# Nanobody substitutions at a helical surface of a DUF2249 protein

The nanobody covered a largely helical surface of a DUF2249 domain-containing protein from Oxalobacteraceae, where aliphatic and aromatic side chains lay among charged ones. All structures and binding outcomes described here were computed, and none was measured.

Target sequence: MRTSTPADDPLQWPATLLDVGGLEAPEPMVRILEALDTLPERGSLRVLIDREPHPLYRVLERYEFRHRTCPTGDGRYELLIWQVPLSSAA

Starting nanobody: QVQLVESGGGLVQAGGSLRLSCAASRSDFHFATMGWYRQAPGKQRELVADILYGGRKRYADSVKGRFTIARDNAKNTAYLQMNSLKPEDTAVYYCNAELVGYTLIELWGQGTQVTVSS

Structure prediction before any mutation:
Amino acid sequence: MRTSTPADDPLQWPATLLDVGGLEAPEPMVRILEALDTLPERGSLRVLIDREPHPLYRVLERYEFRHRTCPTGDGRYELLIWQVPLSSAA
Amino acid sequence: QVQLVESGGGLVQAGGSLRLSCAASRSDFHFATMGWYRQAPGKQRELVADILYGGRKRYADSVKGRFTIARDNAKNTAYLQMNSLKPEDTAVYYCNAELVGYTLIELWGQGTQVTVSS
Repeated sequence: MRTSTPADDPLQWPATLLDVGGLEAPEPMVRILEALDTLPERGSLRVLIDREPHPLYRVLERYEFRHRTCPTGDGRYELLIWQVPLSSAA
Repeated sequence: QVQLVESGGGLVQAGGSLRLSCAASRSDFHFATMGWYRQAPGKQRELVADILYGGRKRYADSVKGRFTIARDNAKNTAYLQMNSLKPEDTAVYYCNAELVGYTLIELWGQGTQVTVSS
């Protein structure tokens, strides 16, 4: 039986870790935005951040990124960001 | 307190080129996005191009391959190189940027006329 490869599941892609905890505004968002430019076609960005970055979400949608944000249980958040490659999205 | 200053518009013949500039009045702010929208008479304002802080770009389908957007984060300035201009590119071009603070604050320039004669 043929199965999808890990390359077809963005949650399985290699993740770059970005810890912006403890930084004052606007630095957390600036660091995230910088990292998006270097995000590999089949890679993800995992962000540790003190506050949920609601304003970022509309920017992500406009540039066709996807995200998942989860609380970490210590009052912080973990944000996973990725982009589906156009040629392999089917 | 921060303004977007636009320049570079004008009249050009079809096939010609123009370069628009949009500079923030202060360099100590960060902008998540900078870009241009345009509005022709009787039409709705539409995205032309914008560019994310890190350099990712978006273009309207109608300008892909003809227009190139860039930004210089040190100067908080964006540039739109418009090549192979067509009469349908005639519009007022408005610079748009999103200032990063505790939230994102949207700013608009005054608009600059681009007229492409056949």

Residues are numbered sequentially along each chain, without an antibody numbering scheme. Every substitution was made in the nanobody, and each variant was compared with its parent sequence, the best design at that point.

## V100I

Val100 in CDR3 lay against target Pro26 and Met29. The V100I substitution was predicted to enhance affinity. Ile100 kept both contacts, and nanobody His30 also reached Pro26. The extra methylene probably filled this nonpolar patch more fully. The variant became the parent sequence.

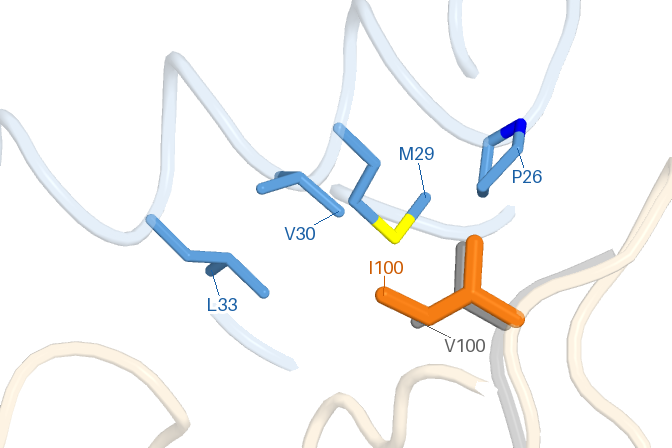
V100I beside target Pro26, Met29, Val30 and Leu33, with the old side chain gray, the new one orange and target residues blue. Here and below, any dashes link polar atoms that lie close in one sampled model; the text follows the consensus of the predictions, so the two can differ.

## G54L

Gly54 in CDR2 only grazed target Leu33, Glu34 and Asp37. With G54L applied, modelled binding weakened greatly. Leu54 met Glu34 and Asp37, forming a backbone hydrogen bond with the latter, while nanobody His30 lost Pro26. In this version of the loop, a side chain may have crowded the acidic edge. Glycine was retained.

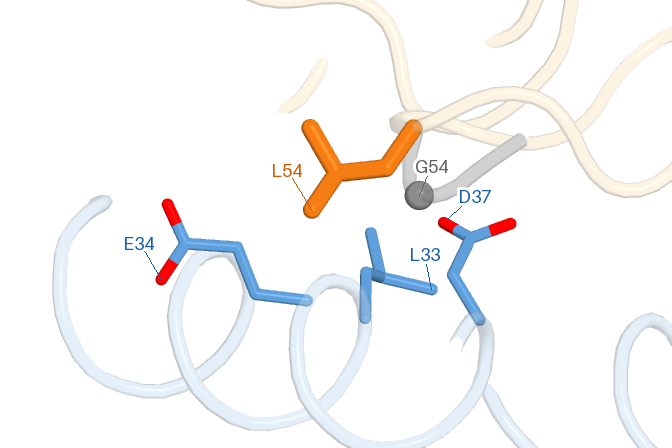
G54L with target Leu33, Glu34 and Asp37.

## D50E + R56Y + L104M

In CDR2, Asp50 hydrogen-bonded to target Tyr63, while Arg56 rested on Tyr63 and Phe65 and hydrogen-bonded to Gln83 and the Leu36 backbone. Leu104 in CDR3 touched target Met29, Pro55 and Arg58. Relative to the parent sequence, the variant was an equivalent binder in the prediction.

Glu50 added a salt bridge to target Arg62, Tyr56 exchanged the Leu36 bond for a backbone bond with Asp37, and Met104 lost target Arg58. Gains and losses may have cancelled, and nothing was carried forward.

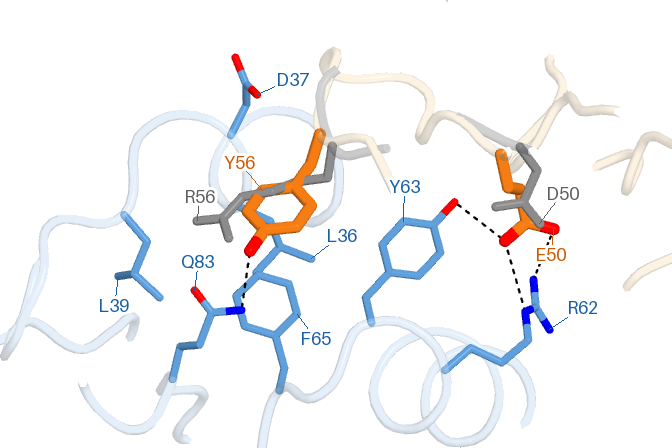
R56Y and D50E with target Leu36, Asp37, Arg62, Tyr63, Phe65 and Gln83.

## R56I

Arg56 combined hydrogen bonds to target Leu36 and Gln83 with packing against Tyr63 and Phe65. The R56I substitution was computed to be neutral. Ile56 gave up those bonds but contacted Leu36, Asp37 and both rings, so nonpolar packing apparently compensated. Nanobody Thr33 gained contact with Tyr63, and Ile51 lost its backbone bond to it. The parent sequence stood.

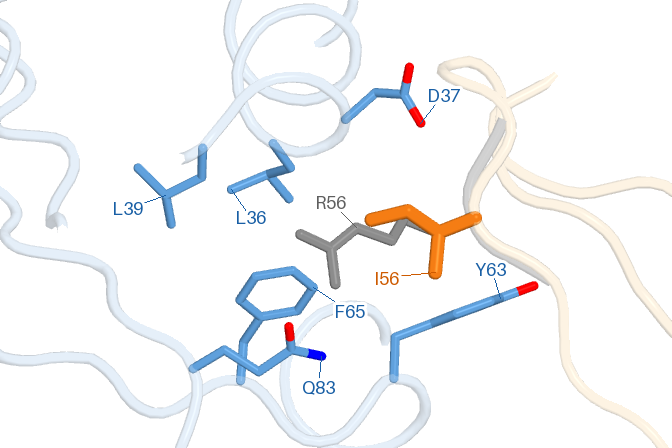
R56I with target Leu36, Asp37, Tyr63, Phe65 and Gln83.

## Y53G + G55K + R56I

In CDR2, Tyr53 covered target Val30, Leu33 and Glu34, Gly55 brushed Asp37, and Arg56 lay over Tyr63 and Phe65. With these substitutions applied, binding was expected to strengthen.

Gly53 surrendered the tyrosine's packing, but Gly54 and Lys55 both made backbone hydrogen bonds with target Asp37. Ile56 settled against Leu36, Tyr63 and Phe65, and nanobody Leu52 reached Val59. Because R56I alone had been neutral, the gain probably depended on reshaping the loop. All three substitutions entered the parent sequence.

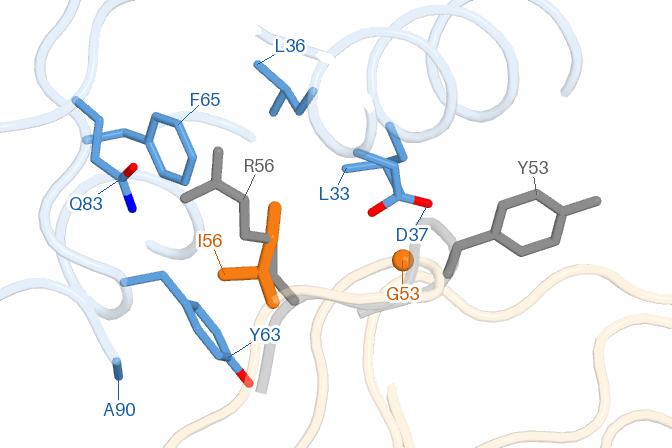
R56I and Y53G with target Leu33, Leu36, Asp37, Tyr63 and Phe65.

## T33K + I51D + R58S

Thr33 in CDR1 touched target Tyr63, which Ile51 in CDR2 only skimmed. Nanobody Arg58 leaned on Tyr63 and Arg62, despite sharing the latter's charge. The variant was predicted to be a far poorer binder and could not be placed reliably on the target. Lysine near Arg62, or aspartate at a normally inward-facing position, may have been disruptive. The set was discarded.

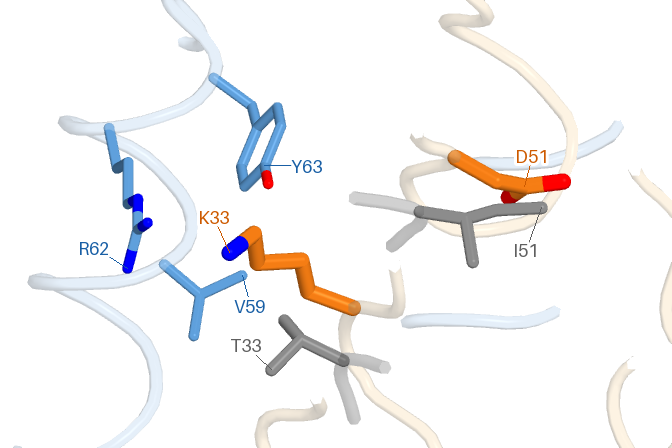
T33K and I51D with target Val59, Arg62 and Tyr63.

## G54L + Y102E + I105R

Gly54 now made a backbone hydrogen bond with target Asp37, while Tyr102 and Ile105 in CDR3 had no consistent partners. Together the substitutions were neutral for predicted affinity. Leu54 preserved the bond, Glu102 formed a salt bridge with target Arg51, and Arg105 remained unengaged. An exposed ion pair may barely repay the cost of shedding water. The parent sequence was kept.

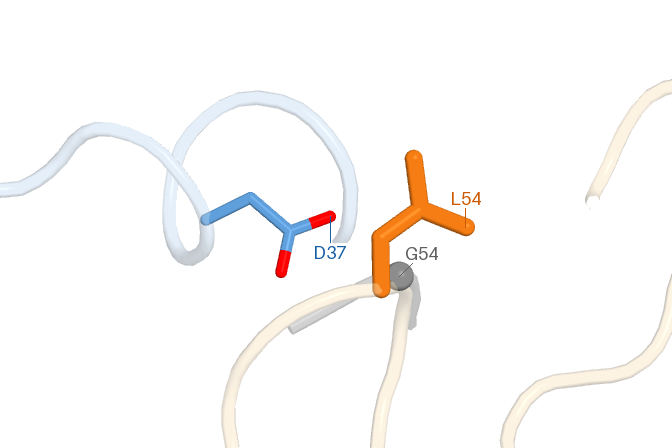
G54L with target Asp37.

## I56D + R58Y + Y102V

Ile56 contacted target Leu36, Tyr63 and Phe65, nanobody Arg58 met Arg62 and Tyr63, and Tyr102 had no steady partner. With this set applied, computed binding weakened sharply.

Asp56 hydrogen-bonded to target Gln83 but lost Leu36 and approached the like-charged Asp37, whose backbone bond with nanobody Lys55 disappeared. Tyr58 kept the arginine's partners, and Val102 grazed target Arg51 and Pro55. Acid beside acid was a plausible cause, though it was not isolated. The variant was dropped.

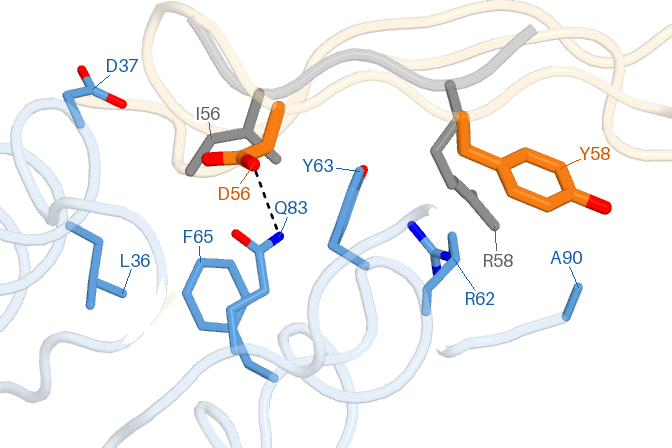
I56D and R58Y with target Leu36, Asp37, Arg62, Tyr63, Phe65 and Gln83.

## G54L in the Gly53 background

Gly54 engaged target Asp37 through a backbone hydrogen bond. Relative to the parent sequence, G54L gave an equivalent binder in the model. Leu54 kept that bond and added no packing. Since the same substitution had been costly beside Tyr53, the reshaped loop probably directed the side chain away from the target. Glycine stayed.

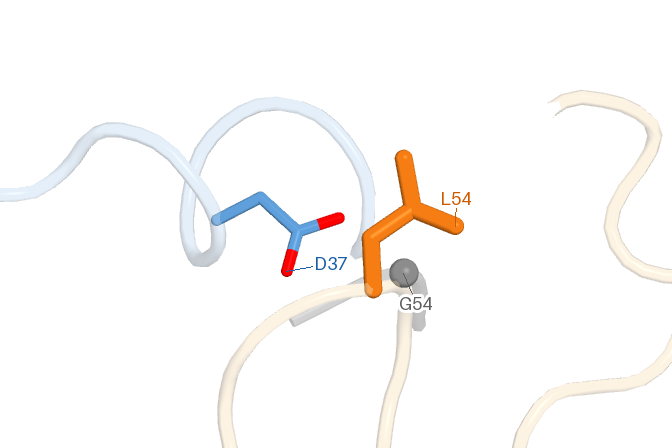
G54L beside target Asp37.

## L52H + K55L + I56V

In CDR2, Leu52 nestled among target Leu33, Val59 and Tyr63, Lys55 engaged Asp37, and Ile56 met Leu36, Tyr63 and Phe65. The substitutions greatly reduced predicted affinity, and no dependable binding arrangement emerged. A polar ring in a nonpolar pocket and the loss of a positive charge near Asp37 could both have contributed. None was adopted.

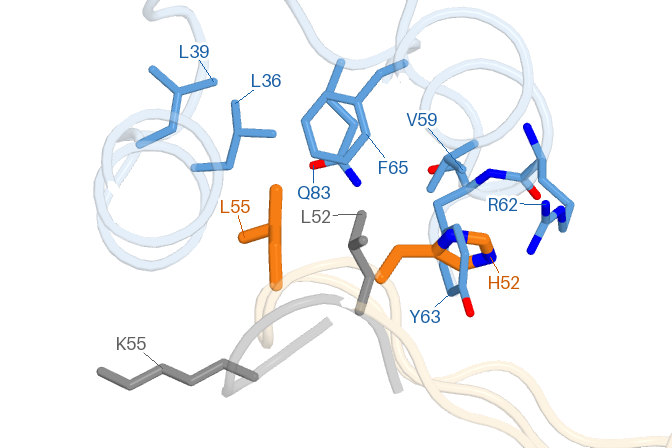
L52H and K55L, with the variant laid onto the earlier design's pose, near target Leu36, Val59, Tyr63 and Phe65.

## D50E + E98W + L104Q

Asp50 hydrogen-bonded to target Tyr63. In CDR3, Glu98 formed a salt bridge with target Arg62, and Leu104 touched Met29 and Pro55. With this combination, binding was expected to weaken greatly.

Glu50 bridged to Arg62, but Trp98 merely lay against target Arg58, and Gln104 lost Met29. D50E had appeared in a neutral variant, so the CDR3 changes were the likelier cause. The parent sequence was unchanged.

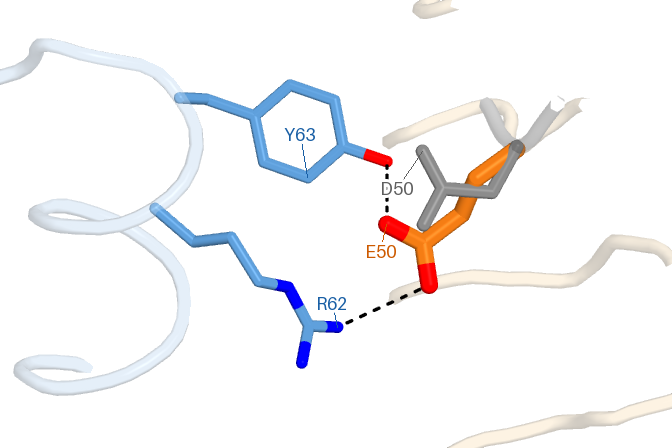
D50E with target Arg62 and Tyr63.

## I56T

Ile56 spanned target Leu36, Tyr63 and Phe65. The I56T variant was modelled as an equivalent binder. Thr56 lost Leu36 but still touched both rings, suggesting that a smaller, uncharged, branched side chain sufficed. Isoleucine was retained.

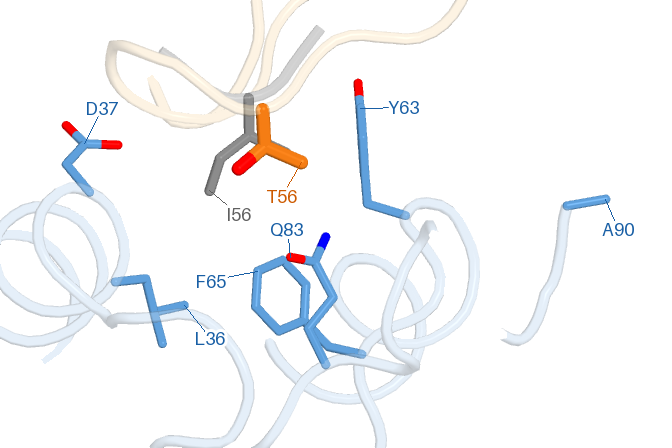
I56T with target Leu36, Asp37, Tyr63 and Phe65.

## L52W + G54H + I100Y

Leu52 contacted target Leu33, Val59 and Tyr63, Gly54 bonded to Asp37, and Ile100 met Pro26 and Met29. The substitutions were computed to reduce affinity severely.

Trp52 additionally reached target Leu36, Leu60 and Phe65, and His54 rested against Asp37. However, Tyr100 lost Pro26, and nanobody Lys55, Ile56 and Leu104 each lost packing. The bulky rings may have pushed their neighbours off the surface. The set was rejected.

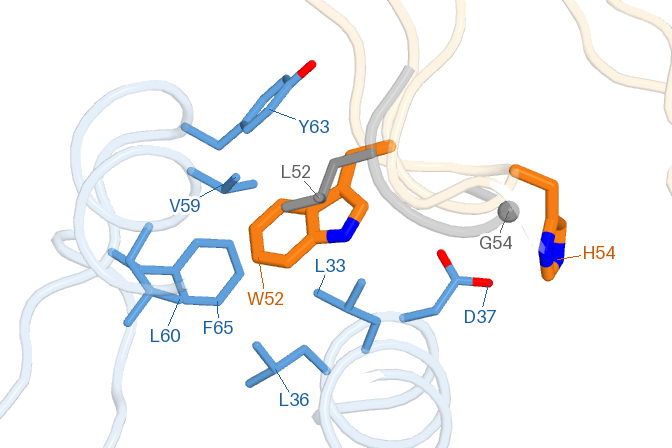
L52W and G54H with target Leu33, Leu36, Asp37, Val59, Leu60, Tyr63 and Phe65.

## T33F

Nanobody Thr33 sat against target Tyr63. With T33F applied, predicted binding weakened. Phe33 contacted both Tyr63 and Arg62, and nanobody Glu98 switched its salt bridge from Arg62 to target Arg58. Although nanobody Tyr37 and Asp50 gained polar contacts with Arg62, the ring probably disturbed a more favourable arrangement. Threonine stayed.

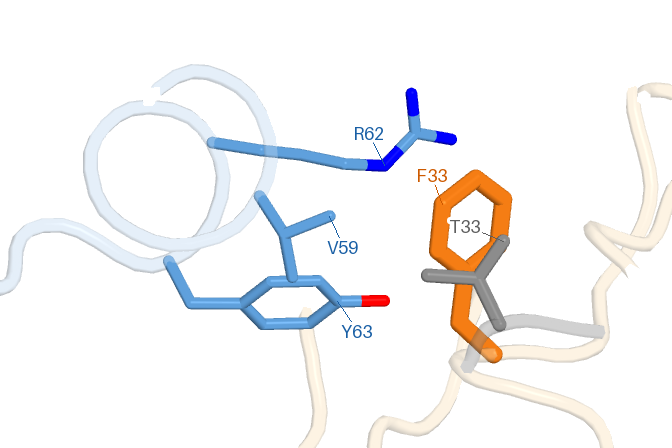
T33F with target Val59, Arg62 and Tyr63.

## K57T

Lys57 in CDR2 had no lasting contact with the target. K57T produced an equivalent binder in the prediction. Thr57 only brushed target Tyr63, consistent with a peripheral position, and was not carried forward.

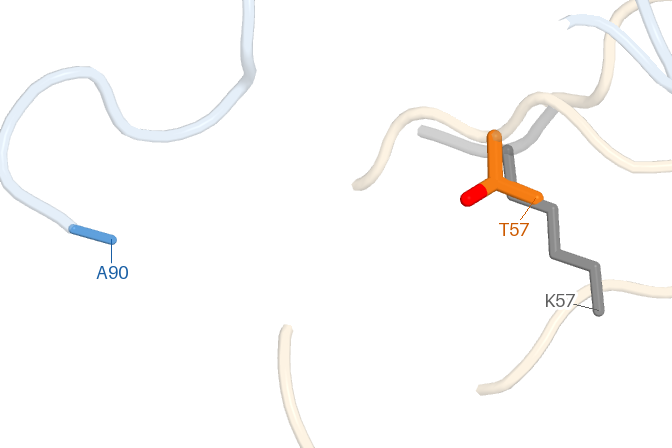
K57T with target Ala90.

## T33Y + L52G + E98R

Thr33 touched target Tyr63, Leu52 lay among Leu33, Val59 and Tyr63, and Glu98 paired with Arg62. The substitutions were predicted to reduce affinity greatly.

Tyr33 hydrogen-bonded to Arg62, but Gly52 made only a backbone bond with Tyr63, and Arg98 faced the like-charged target Arg58. An emptied pocket, charge repulsion and another ring at nanobody position 33 were all plausible liabilities. The parent sequence stood.

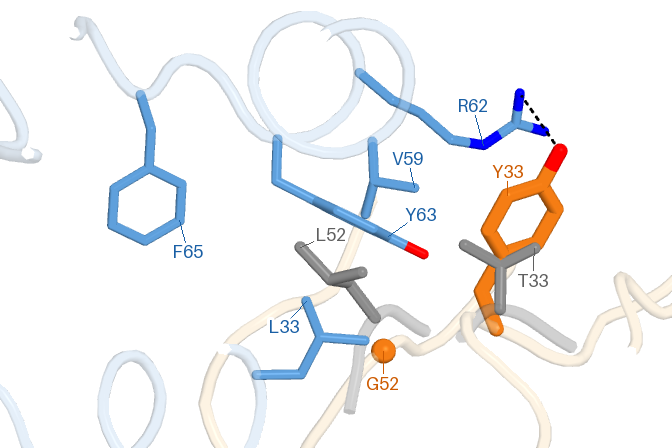
L52G and T33Y with target Leu33, Val59, Arg62, Tyr63 and Phe65.

## A32V + L52P + Y102F

Ala32 in CDR1 skimmed target Leu33, Leu52 contacted Leu33, Val59 and Tyr63, and Tyr102 was unengaged. With these changes, modelled binding weakened greatly, and the complex could not be positioned with confidence. Proline may have distorted CDR2 while removing leucine's packing, although its effect was not isolated. The variant was set aside.

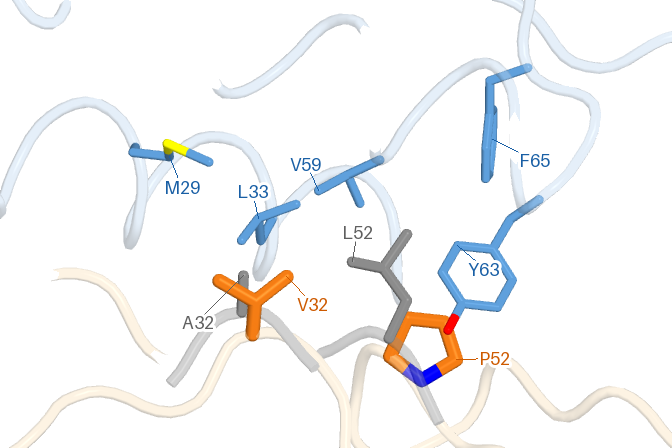
L52P and A32V with target Met29, Leu33, Val59, Tyr63 and Phe65.

## T33V + L99I + Y102E

Thr33 contacted target Tyr63, while Leu99 and Tyr102 in CDR3 lacked steady partners. Relative to the parent sequence, the variant was predicted to be a better binder.

Val33 lightly touched target Val59, Arg62 and Tyr63, Glu102 grazed Arg51 and Pro55, and Ile99 made no regular contact. These contacts did not explain the gain. The loops may have settled differently, since nanobody His30 gained Pro26 and Met29, Ile100 traded Pro26 for Pro55, and Leu104 lost Met29. All three substitutions were kept.

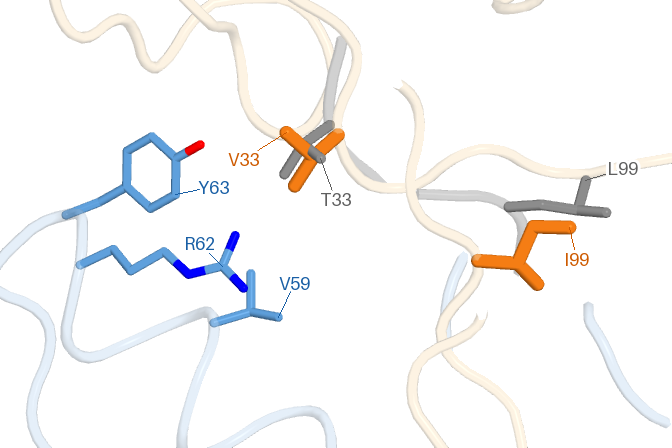
T33V and L99I with target Val59, Arg62 and Tyr63.

## The resulting design

The best design overall carried T33V + Y53G + G55K + R56I + L99I + V100I + Y102E. It had a confidently modelled interface and was predicted to bind far better than the starting nanobody.

Final nanobody: QVQLVESGGGLVQAGGSLRLSCAASRSDFHFAVMGWYRQAPGKQRELVADILGGKIKRYADSVKGRFTIARDNAKNTAYLQMNSLKPEDTAVYYCNAEIIGETLIELWGQGTQVTVSS

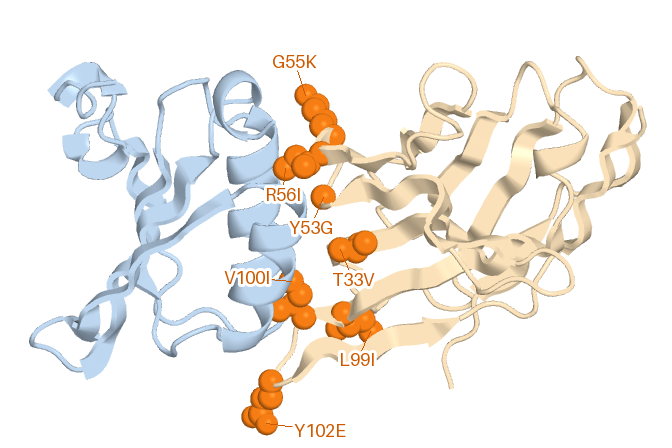
The whole final complex, with the target pale blue, the nanobody pale orange and side chains that differ from the start shown as orange spheres.

## What the target wants from a binder

The predictions favoured medium-sized aliphatic side chains over the nonpolar centre. Nanobody Leu52 covered target Leu33 and Tyr63, while Ile100 covered Met29, Pro55, Leu56 and Val59, flanked by His30 and Leu104. Every variant replacing Leu52 fared far worse, though always alongside other substitutions. Nanobody position 56 lay against target Tyr63 and Phe65 and tolerated isoleucine, threonine or, in the earlier loop, arginine.

Around this centre, the favoured design placed Asp50 at target Tyr63, Glu98 at target Arg62, and the Gly53–Gly54–Lys55 turn beside target Asp37. A small side chain, threonine or valine, suited nanobody position 33.

The predictions argued against an aromatic ring at that position and against leucine at 54 while Tyr53 remained. Less directly, they disfavoured an acid at 56, loss of the acid at 98, and several bulky rings introduced together. Added contacts alone did not ensure better predicted binding.